The target is the transcription regulator PadR N-terminal domain-containing protein from Micrococcales.

Target sequence: MTQSEMREPTMLVLTSLAGGRKHGYALMADAAELSGGRVQLKVGTLYAALDRLVEQGLIVVAGDEVGDGRNRRYFEVTAEGIDELRATASRLEANAAAARARISEWRPRGIAGQVQFGGVS

Starting minibinder sequence: SEEERERRKQKMLEQFRDLGGQLLDVNPDDPAKALRDIRKIILDEFEDYPESDRRELKRRVDAIVDGAIKDPGADLDKVLEQLLAVIGEFL

A model of the two together, with the target as the first chain:
């Protein structure tokens, strides 16, 4: 069980690759789409995320694209990457549920648990 | 050190070259779109820099991109290298 928290940019890159192998530019575009425009990956952030994911074995660098003769790198998610993404999604769902439960119980400052009509004579 | 700064600069330039090349490759029939996308990536990277730097970077990048879009004979690899040279002055 990993203890490190996956940051949103990294999760979006991994989520994008779960939908199919891609070049770095396509990942930037897809991360923006997946996040509804909230995450605009910068070049440094993209490549730092990719390097980290490769180092962790969660993605691999794929070979050249057939048909145009150019050396182009694709990235592919590994089985370990899918497992980590699944675990991350589960933790986020659980955290969201916990947050909503506590928000529904929240009271204005200074009154939480202090109103006891039955206990006051 | 100055040597570490130069290494980080060259790494960032290589990353921009990689992405710029990819954009040109995936838009072979629409180089204007590729150049505008490259411009956006560059300007977004420096959005947290001082306003005077951002203004000067934008002026120089716009001049190169707009000039290349208007020139049907533009050597797009050379245009990309021109953009990288400008970026390098700000890194």
């Amino acid at each position: 069980m990993t203890q490190s928290e996956m940051r949103e940019p990294t999760m979006l890159v991994l989520t994008s690759l779960a939908g199919g192998r891609k070049h770095g530019y396509a990942l930037m575009a897809d991360a923006a789409e997946l996040s509804g425009g909230r995450v605009q990956l910068k070049v440094g952030t993209l490549y730092a995320a990719l390097d980290r994911l490769v180092e962790q074995g969660l993605i691999v660098v794929a070979g050249d694209e057939v048909g145009d003769g150019r050396n182009r790198r694709y990235f592919e998610v590994t089985a370990e990457g899918i497992d980590e993404l699944r675990a991350t999604a589960s933790r986020l769902e659980a955290n969201a549920a916990a947050a909503r439960a506590r928000i529904s119980e929240w009271r204005p400052r200074g009154i939480a648990g202090q109103v006891q009509f039955g206990g006051v004579s | 050190s100055e040597e570490e700064r130069e290494r980080r600069k060259q790494k960032m330039l290589e990353q921009f070259r990689d992405l710029g090349g990819q954009l040109l490759d995936v838009n072979p029939d629409d180089p204007a779109k590729a150049l505008r996308d490259i411009r956006k990536i560059i300007l977004d990277e420096f959005e947290d820099y001082p306003e005077s730097d951002r203004r000067e970077l934008k002026r120089r990048v716009d001049a190169i991109v707009d000039g290349a879009i208007k020139d049907p004979g533009a050597d797009l690899d050379k245009v990309l290298e021109q953009l990288l040279a400008v970026i390098g002055e700000f890194l």

All structures and binding outcomes here were computed, and none was measured.

## Round 1: L23I+D37Y

L23I+D37Y was worth a look, because two edits near the target's Tyr25 left predicted binding about the same. In the binder's first helix, Ile23 rested against that ring as Leu23 had. In the second helix, Asp37 had only grazed it, and the larger Tyr37 merely brushed the target's Tyr25 and Met28. The Tyr25 ring gained contact with binder Val26 but lost binder Ile41, a trade that may have evened out. The starting sequence remained the working design.

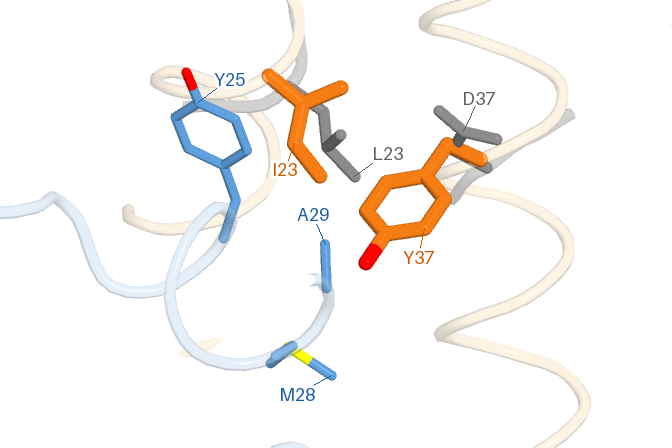
D37Y and L23I beside target Tyr25, Met28 and Ala29, with old side chains in gray, new ones in orange and target residues in blue. Each close-up shows one of several predicted models, with close polar atoms joined by dashes; the text follows the consensus of the predictions, so the two can differ.

## Round 2: D37F+D44Q

For D37F+D44Q, the predicted effect on binding was neutral. Both second-helix positions lay at the fringe of the interface. Phe37 found no lasting partner, while Gln44 skimmed the target's Gln40, Leu41 and Lys42, where Asp44 had skimmed only the lysine. Binder Val26 again took over from Ile41 against target Tyr25. Neither edit was kept.

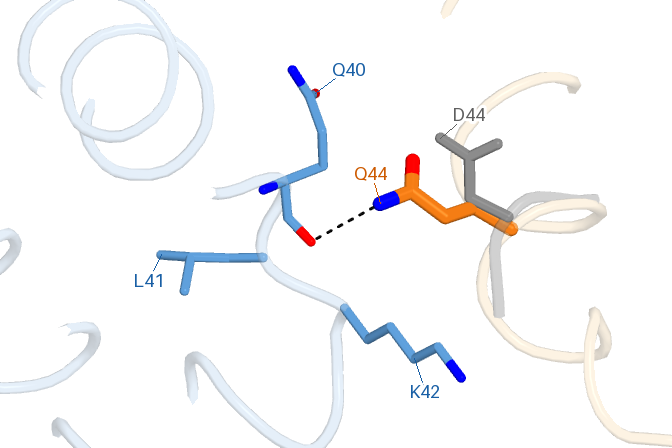
D44Q beside target Gln40, Leu41 and Lys42.

## Round 3: Q22N

Predicted binding strength for the Q22N variant seemed level with the working design. Gln22, in the binder's first helix, had hydrogen-bonded to the backbone of the target's Gly24 and Tyr25. Asparagine carries the same amide on a shorter arm, and here it gave up those bonds and leaned on the target's His23. The new contact may have offset the loss, and Gln22 stayed.

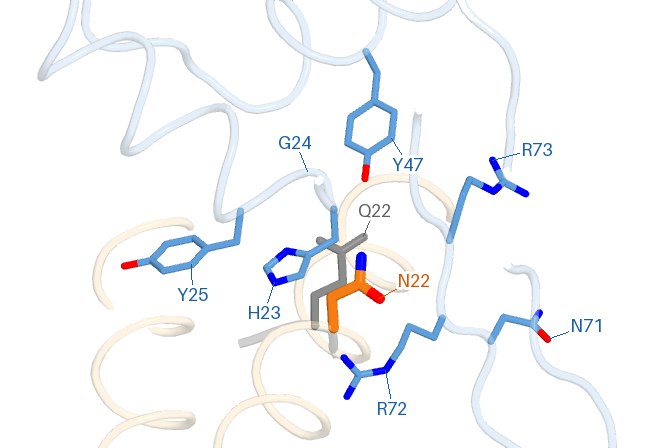
Q22N among target residues including His23, Gly24 and Tyr25.

## Round 4: V26F+D44E

V26F+D44E deserved a look, because enlarging both side chains didn't move predicted binding. Val26, in the first helix, had been just within reach of the target's Arg72, whereas Phe26 lay against the target's His23. Glu44 kept its negative charge but, like Asp44, hardly met the target's Lys42. The added ring contact brought no evident benefit, and the pair was dropped.

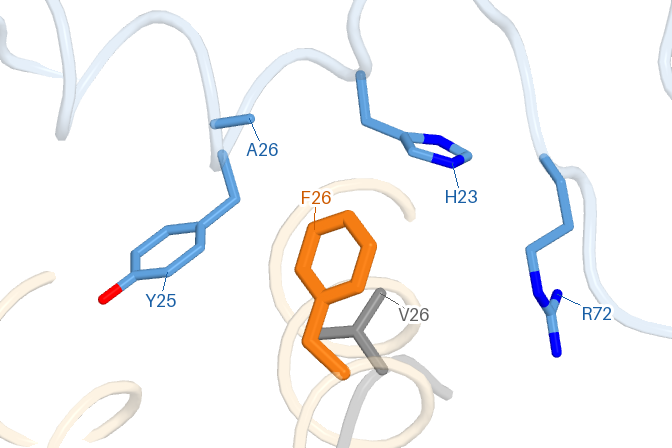
V26F with target His23, Tyr25, Ala26 and Arg72.

## Round 5: L19K+E47K

The predicted effect of L19K+E47K was strongly unfavorable for binding. Leu19, in the first helix, had nestled among the target's Gly24, Tyr25, Met28, Val43 and Tyr47, while Glu47, in a binder loop, had formed a salt bridge with target Lys42.

The variant could not be placed reliably, so its contacts were unknown. Burying a charge in a greasy pocket and facing one lysine with another could each have been costly, but their shares could not be separated. Both edits were discarded.

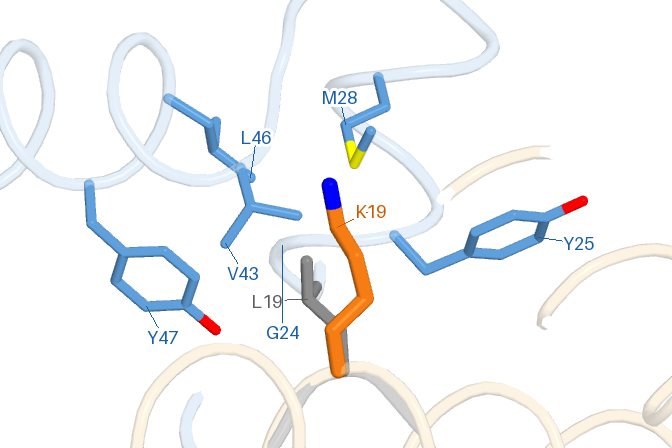
L19K laid onto the earlier design's pose, near target Tyr25, Met28, Val43 and Tyr47.

## Round 6: F16I

Modelled binding for the F16I variant looked on a par with the working design. Ile16 covered the target's Val43 as Phe16 had, and its first-helix neighbor Gln15 now reached that valine too. The contact apparently did not need an aromatic ring, but with nothing gained, Phe16 stayed.

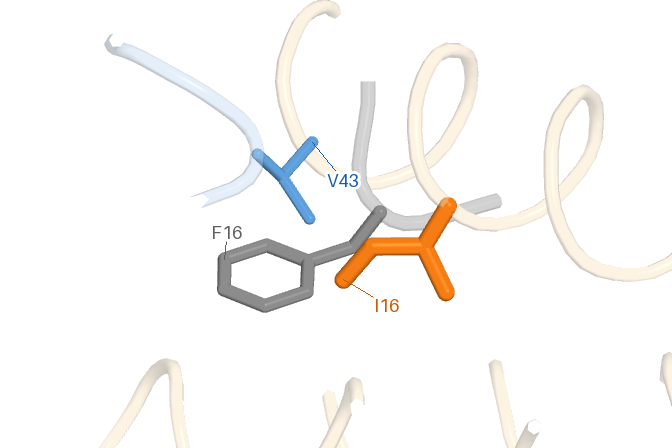
F16I next to target Val43.

## Round 7: L23I

L23I on its own was worth a look, because it improved predicted binding. Isoleucine branches closer to the backbone than leucine does. It kept the contact with target Tyr25, and binder Val26 joined in, this time without Ile41 losing its hold. The comparison with round 1 suggested that D37Y had cancelled the benefit there. L23I entered the working design.

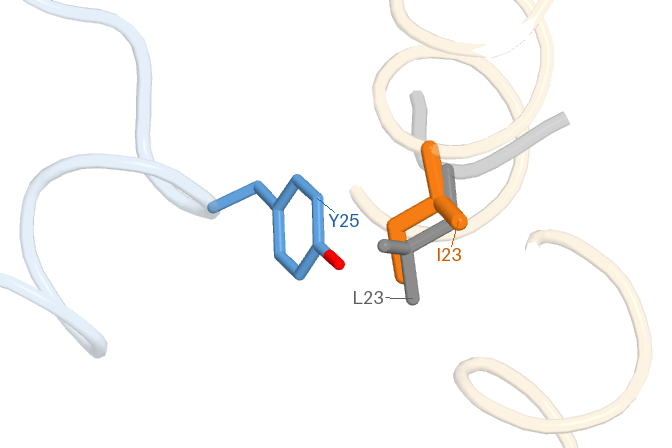
L23I next to target Tyr25.

## Round 8: L19I+I23V

For L19I+I23V, the computed effect on binding was favorable. In the working design, binder Leu19 touched the target's Gly24, Tyr25, Met28 and Val43, but no longer Tyr47. Ile19 held those contacts and recovered Tyr47, while the smaller Val23 still met Tyr25. These branched side chains may have seated the first helix more snugly, though neither could be credited alone. Both were carried forward.

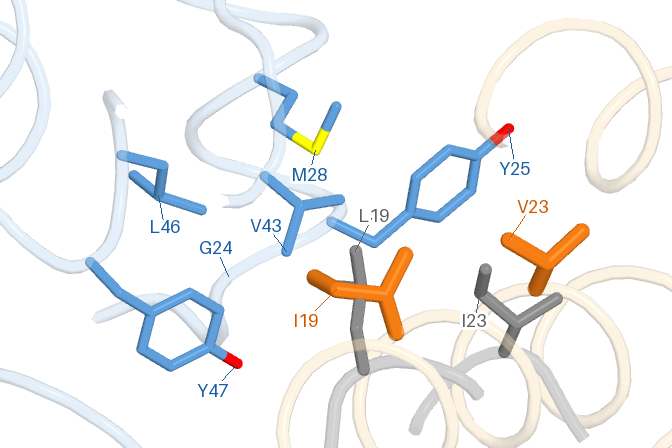
L19I and I23V with target residues including Tyr25, Met28, Val43 and Tyr47.

## Round 9: Q15W

Expected binding strength for the Q15W variant seemed level with the working design. Gln15, in the first helix, had lain against the target's Tyr47, and tryptophan extended that contact to Gly44. Meanwhile, binder Lys11 lost a salt bridge to target Asp51, and binder Ile19 parted from target Met28. The big ring perhaps cost as much as it added, and it was not kept.

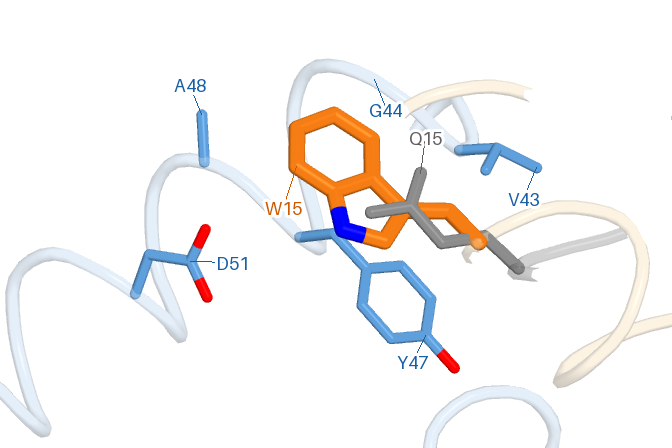
Q15W near target Gly44, Tyr47 and Asp51.

## Round 10: I19Q

I19Q merited a look, because it sharply impaired predicted binding. The binder's Gln19 still touched the target's Gly24, Tyr25 and Tyr47, and even added a hydrogen bond to the Tyr25 backbone. But it lost the target's Met28 and Val43, and binder Ile41 also came away from Met28. A polar amide was probably a poor substitute for hydrocarbon against these nonpolar side chains, even with the extra bond. Ile19 stayed.

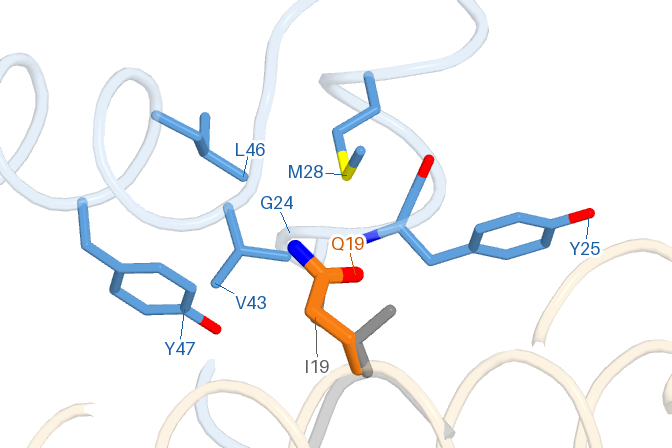
I19Q with target Gly24, Tyr25, Met28, Val43 and Tyr47.

## Round 11: Q15F+D25E

The modelled effect of Q15F+D25E was neutral for binding. Phe15 spread beyond the target's Tyr47 to Val43, Leu46, Leu50 and Phe75. Farther along the first helix, Asp25 had formed salt bridges with the target's Arg70 and Arg72. The longer Glu25 kept only Arg72 and came near the like-charged target Asp68.

Binder Met12 picked up target Tyr47 as Ile19 lost it. The binder also gave up Lys11's salt bridge and a hydrogen bond from Asp37 to target Tyr25. Gains and losses plausibly balanced, and neither edit was retained.

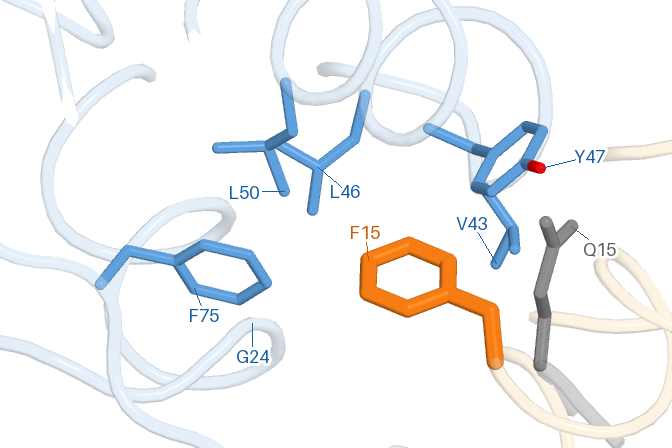
Q15F among target Val43, Leu46, Tyr47, Leu50 and Phe75.

## Round 12: E45K+D77W

Predicted binding strength for the E45K+D77W variant seemed far lower than for the working design. Glu45, in the second helix, had rested on the target's Val43 and hydrogen-bonded to the backbone of Val43 and Gly44. Asp77, in the fourth helix, had paired with target Arg70.

No dependable bound arrangement emerged for the variant. Lysine cannot accept hydrogen bonds as a carboxylate does, and tryptophan cannot form a salt bridge, so either edit could have contributed. Both were rejected.

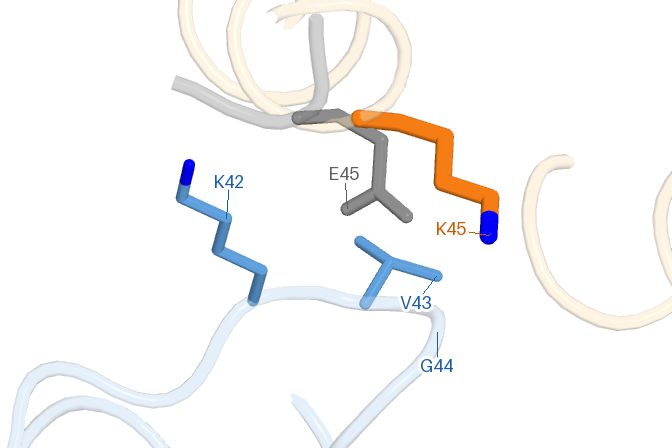
E45K beside target Lys42, Val43 and Gly44.

## Round 13: K11Q+I19V

K11Q+I19V was worth a look, because predicted binding hardly moved. In the first helix, Gln11 lost lysine's salt bridge to target Asp51 and found no replacement. Val19 kept only the target's Tyr25 and Met28 from isoleucine's wider set of partners. This suggested that the salt bridge was dispensable and that the pocket tolerated a smaller side chain if it stayed nonpolar. The working design was unchanged.

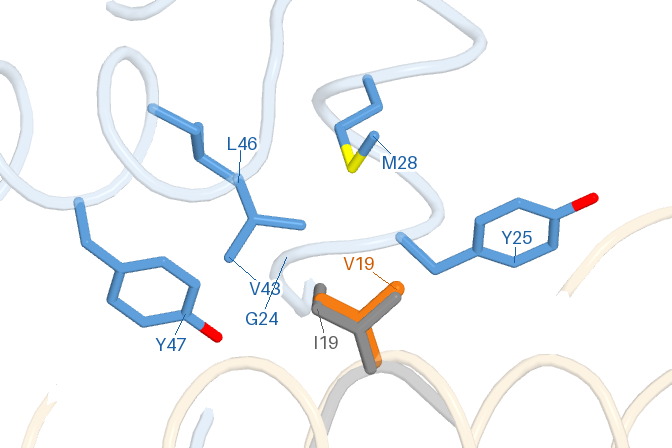
I19V with target residues including Tyr25, Met28, Val43 and Tyr47.

## Round 14: D25Q

For D25Q, the predicted effect on binding was neutral. The binder's Asp25 had paired with Arg70 and Arg72 on the target, whereas uncharged Gln25 lay along Arg72 and hydrogen-bonded to it. A polar contact apparently served about as well as the charge pairs. Asp25 was retained.

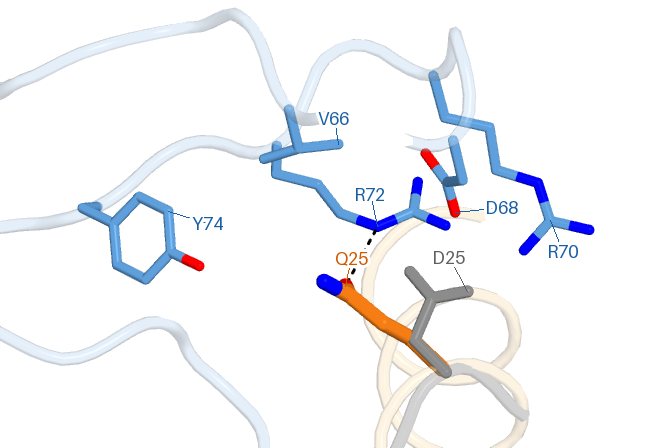
D25Q near target Asp68, Arg70 and Arg72.

## Round 15: F16K+I19Y

Computed binding for the F16K+I19Y variant appeared far weaker than for the working design. The binder's Phe16 and Ile19 had both touched target Val43, with Ile19 occupying the adjoining pocket. The variant's position on the target was too uncertain to read contacts from. Lysine may have put a charge against a nonpolar surface, and tyrosine may have been too large or too polar for the pocket. Neither edit was kept.

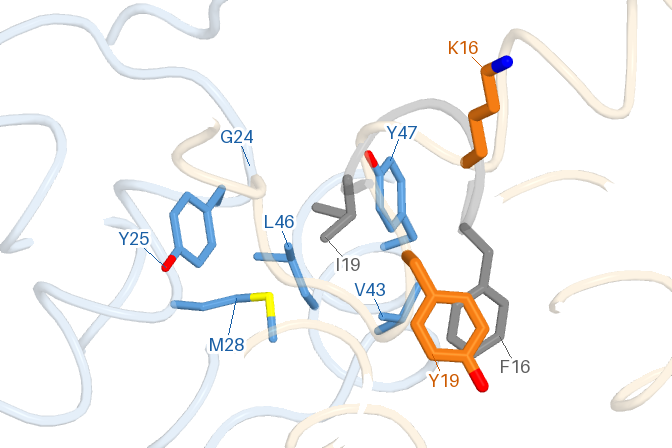
I19Y and F16K laid onto the earlier design's pose, near target Tyr25, Met28, Val43 and Tyr47.

## Round 16: Q22N

Q22N was worth a second look, because this time it improved predicted binding. Like the Gln22 it replaced, the binder's Asn22 touched the target's His23 and Tyr25 and hydrogen-bonded to the backbone of Gly24 and Tyr25, so the contacts alone did not explain the gain.

In round 3, the same edit had forfeited those bonds. With Ile19 and Val23 now in place, the helix may have sat where a shorter, less flexible amide could reach them. Q22N joined the working design.

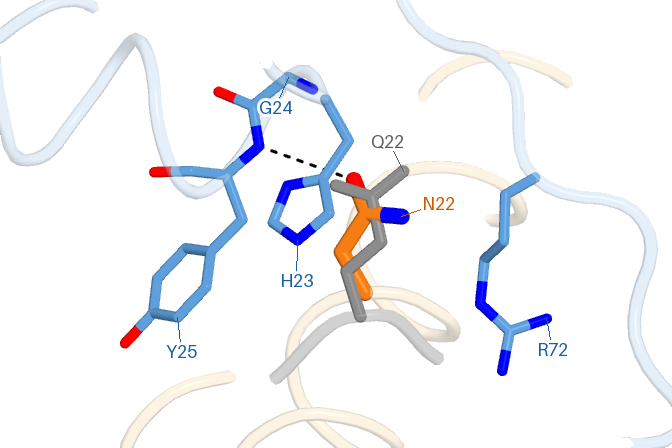
Q22N with target His23, Gly24, Tyr25 and Arg72.

## Round 17: E45W+D48Q

The predicted effect of E45W+D48Q was strongly unfavorable for binding. Trp45 still touched the target's Val43 but lacked glutamate's hydrogen bonds to the Val43 and Gly44 backbone. In the binder loop, Gln48 lost the salt bridge that Asp48 had made with target Lys42. The binder's Phe16 and Glu47 also lost their close packing with Val43 and Lys42, respectively. This whole side of the interface seemed to loosen, though neither edit could be blamed alone, and both were dropped.

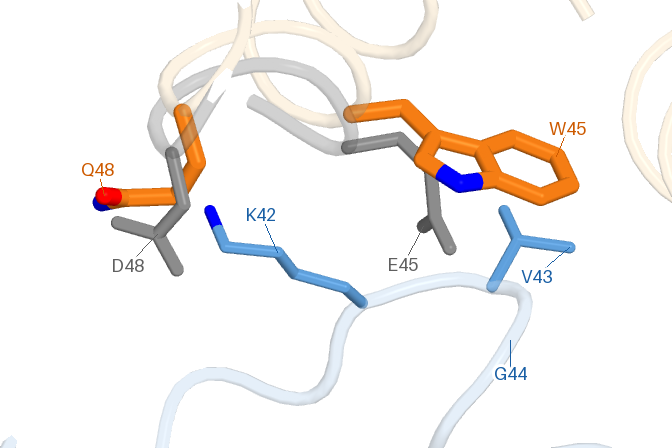
E45W and D48Q beside target Lys42, Val43 and Gly44.

## What the predictions favor

The best design was the one from round 16. It differed from the start by L19I+Q22N+L23V and ranked far above it in predicted binding, with a confidently modelled interface.

Final sequence: SEEERERRKQKMLEQFRDIGGNVLDVNPDDPAKALRDIRKIILDEFEDYPESDRRELKRRVDAIVDGAIKDPGADLDKVLEQLLAVIGEFL

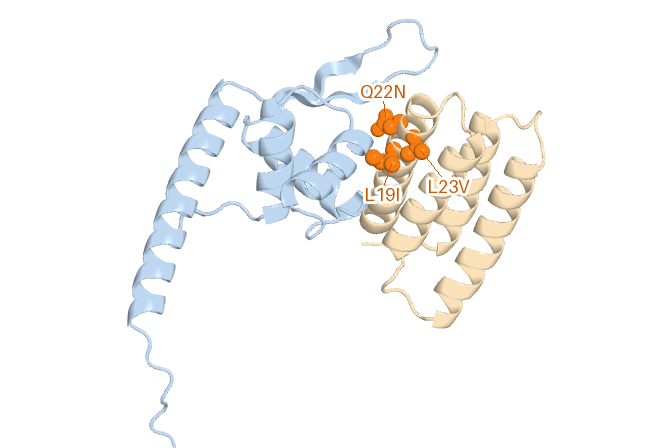
The whole final complex, with the target in pale blue, the binder in pale orange and side chains that differ from the start as orange spheres.

The predictions favor a compact nonpolar side chain at binder position 19, facing the target's Met28, Val43 and Tyr47. Isoleucine featured in the best design, and leucine and valine were tolerated. Nearby, they favor valine or isoleucine at binder position 23 against target Tyr25, and an amide at 22 for the Gly24 and Tyr25 backbone, with asparagine preferred once Ile19 and Val23 were present. Phenylalanine or isoleucine at binder position 16 covered target Val43, while binder Ile41 met Tyr25 and Met28.

On the polar side, they favor keeping the binder's acidic cluster, with Glu45 bonding to the target's Val43 and Gly44 backbone and Glu47 and Asp48 pairing with Lys42, although that evidence came only from paired edits. The charges at binder positions 11 and 25 seemed to matter less, and variants with aromatic rings at 15, 26 or 37 gained nothing overall.

The clearest thing to avoid is a polar side chain at binder position 19, where glutamine alone caused a large predicted loss. Lysine or tyrosine there, lysine at 16 or 47, and replacements for Glu45, Asp48 or Asp77 all appeared in pairs predicted to bind far more weakly, and deserve caution too.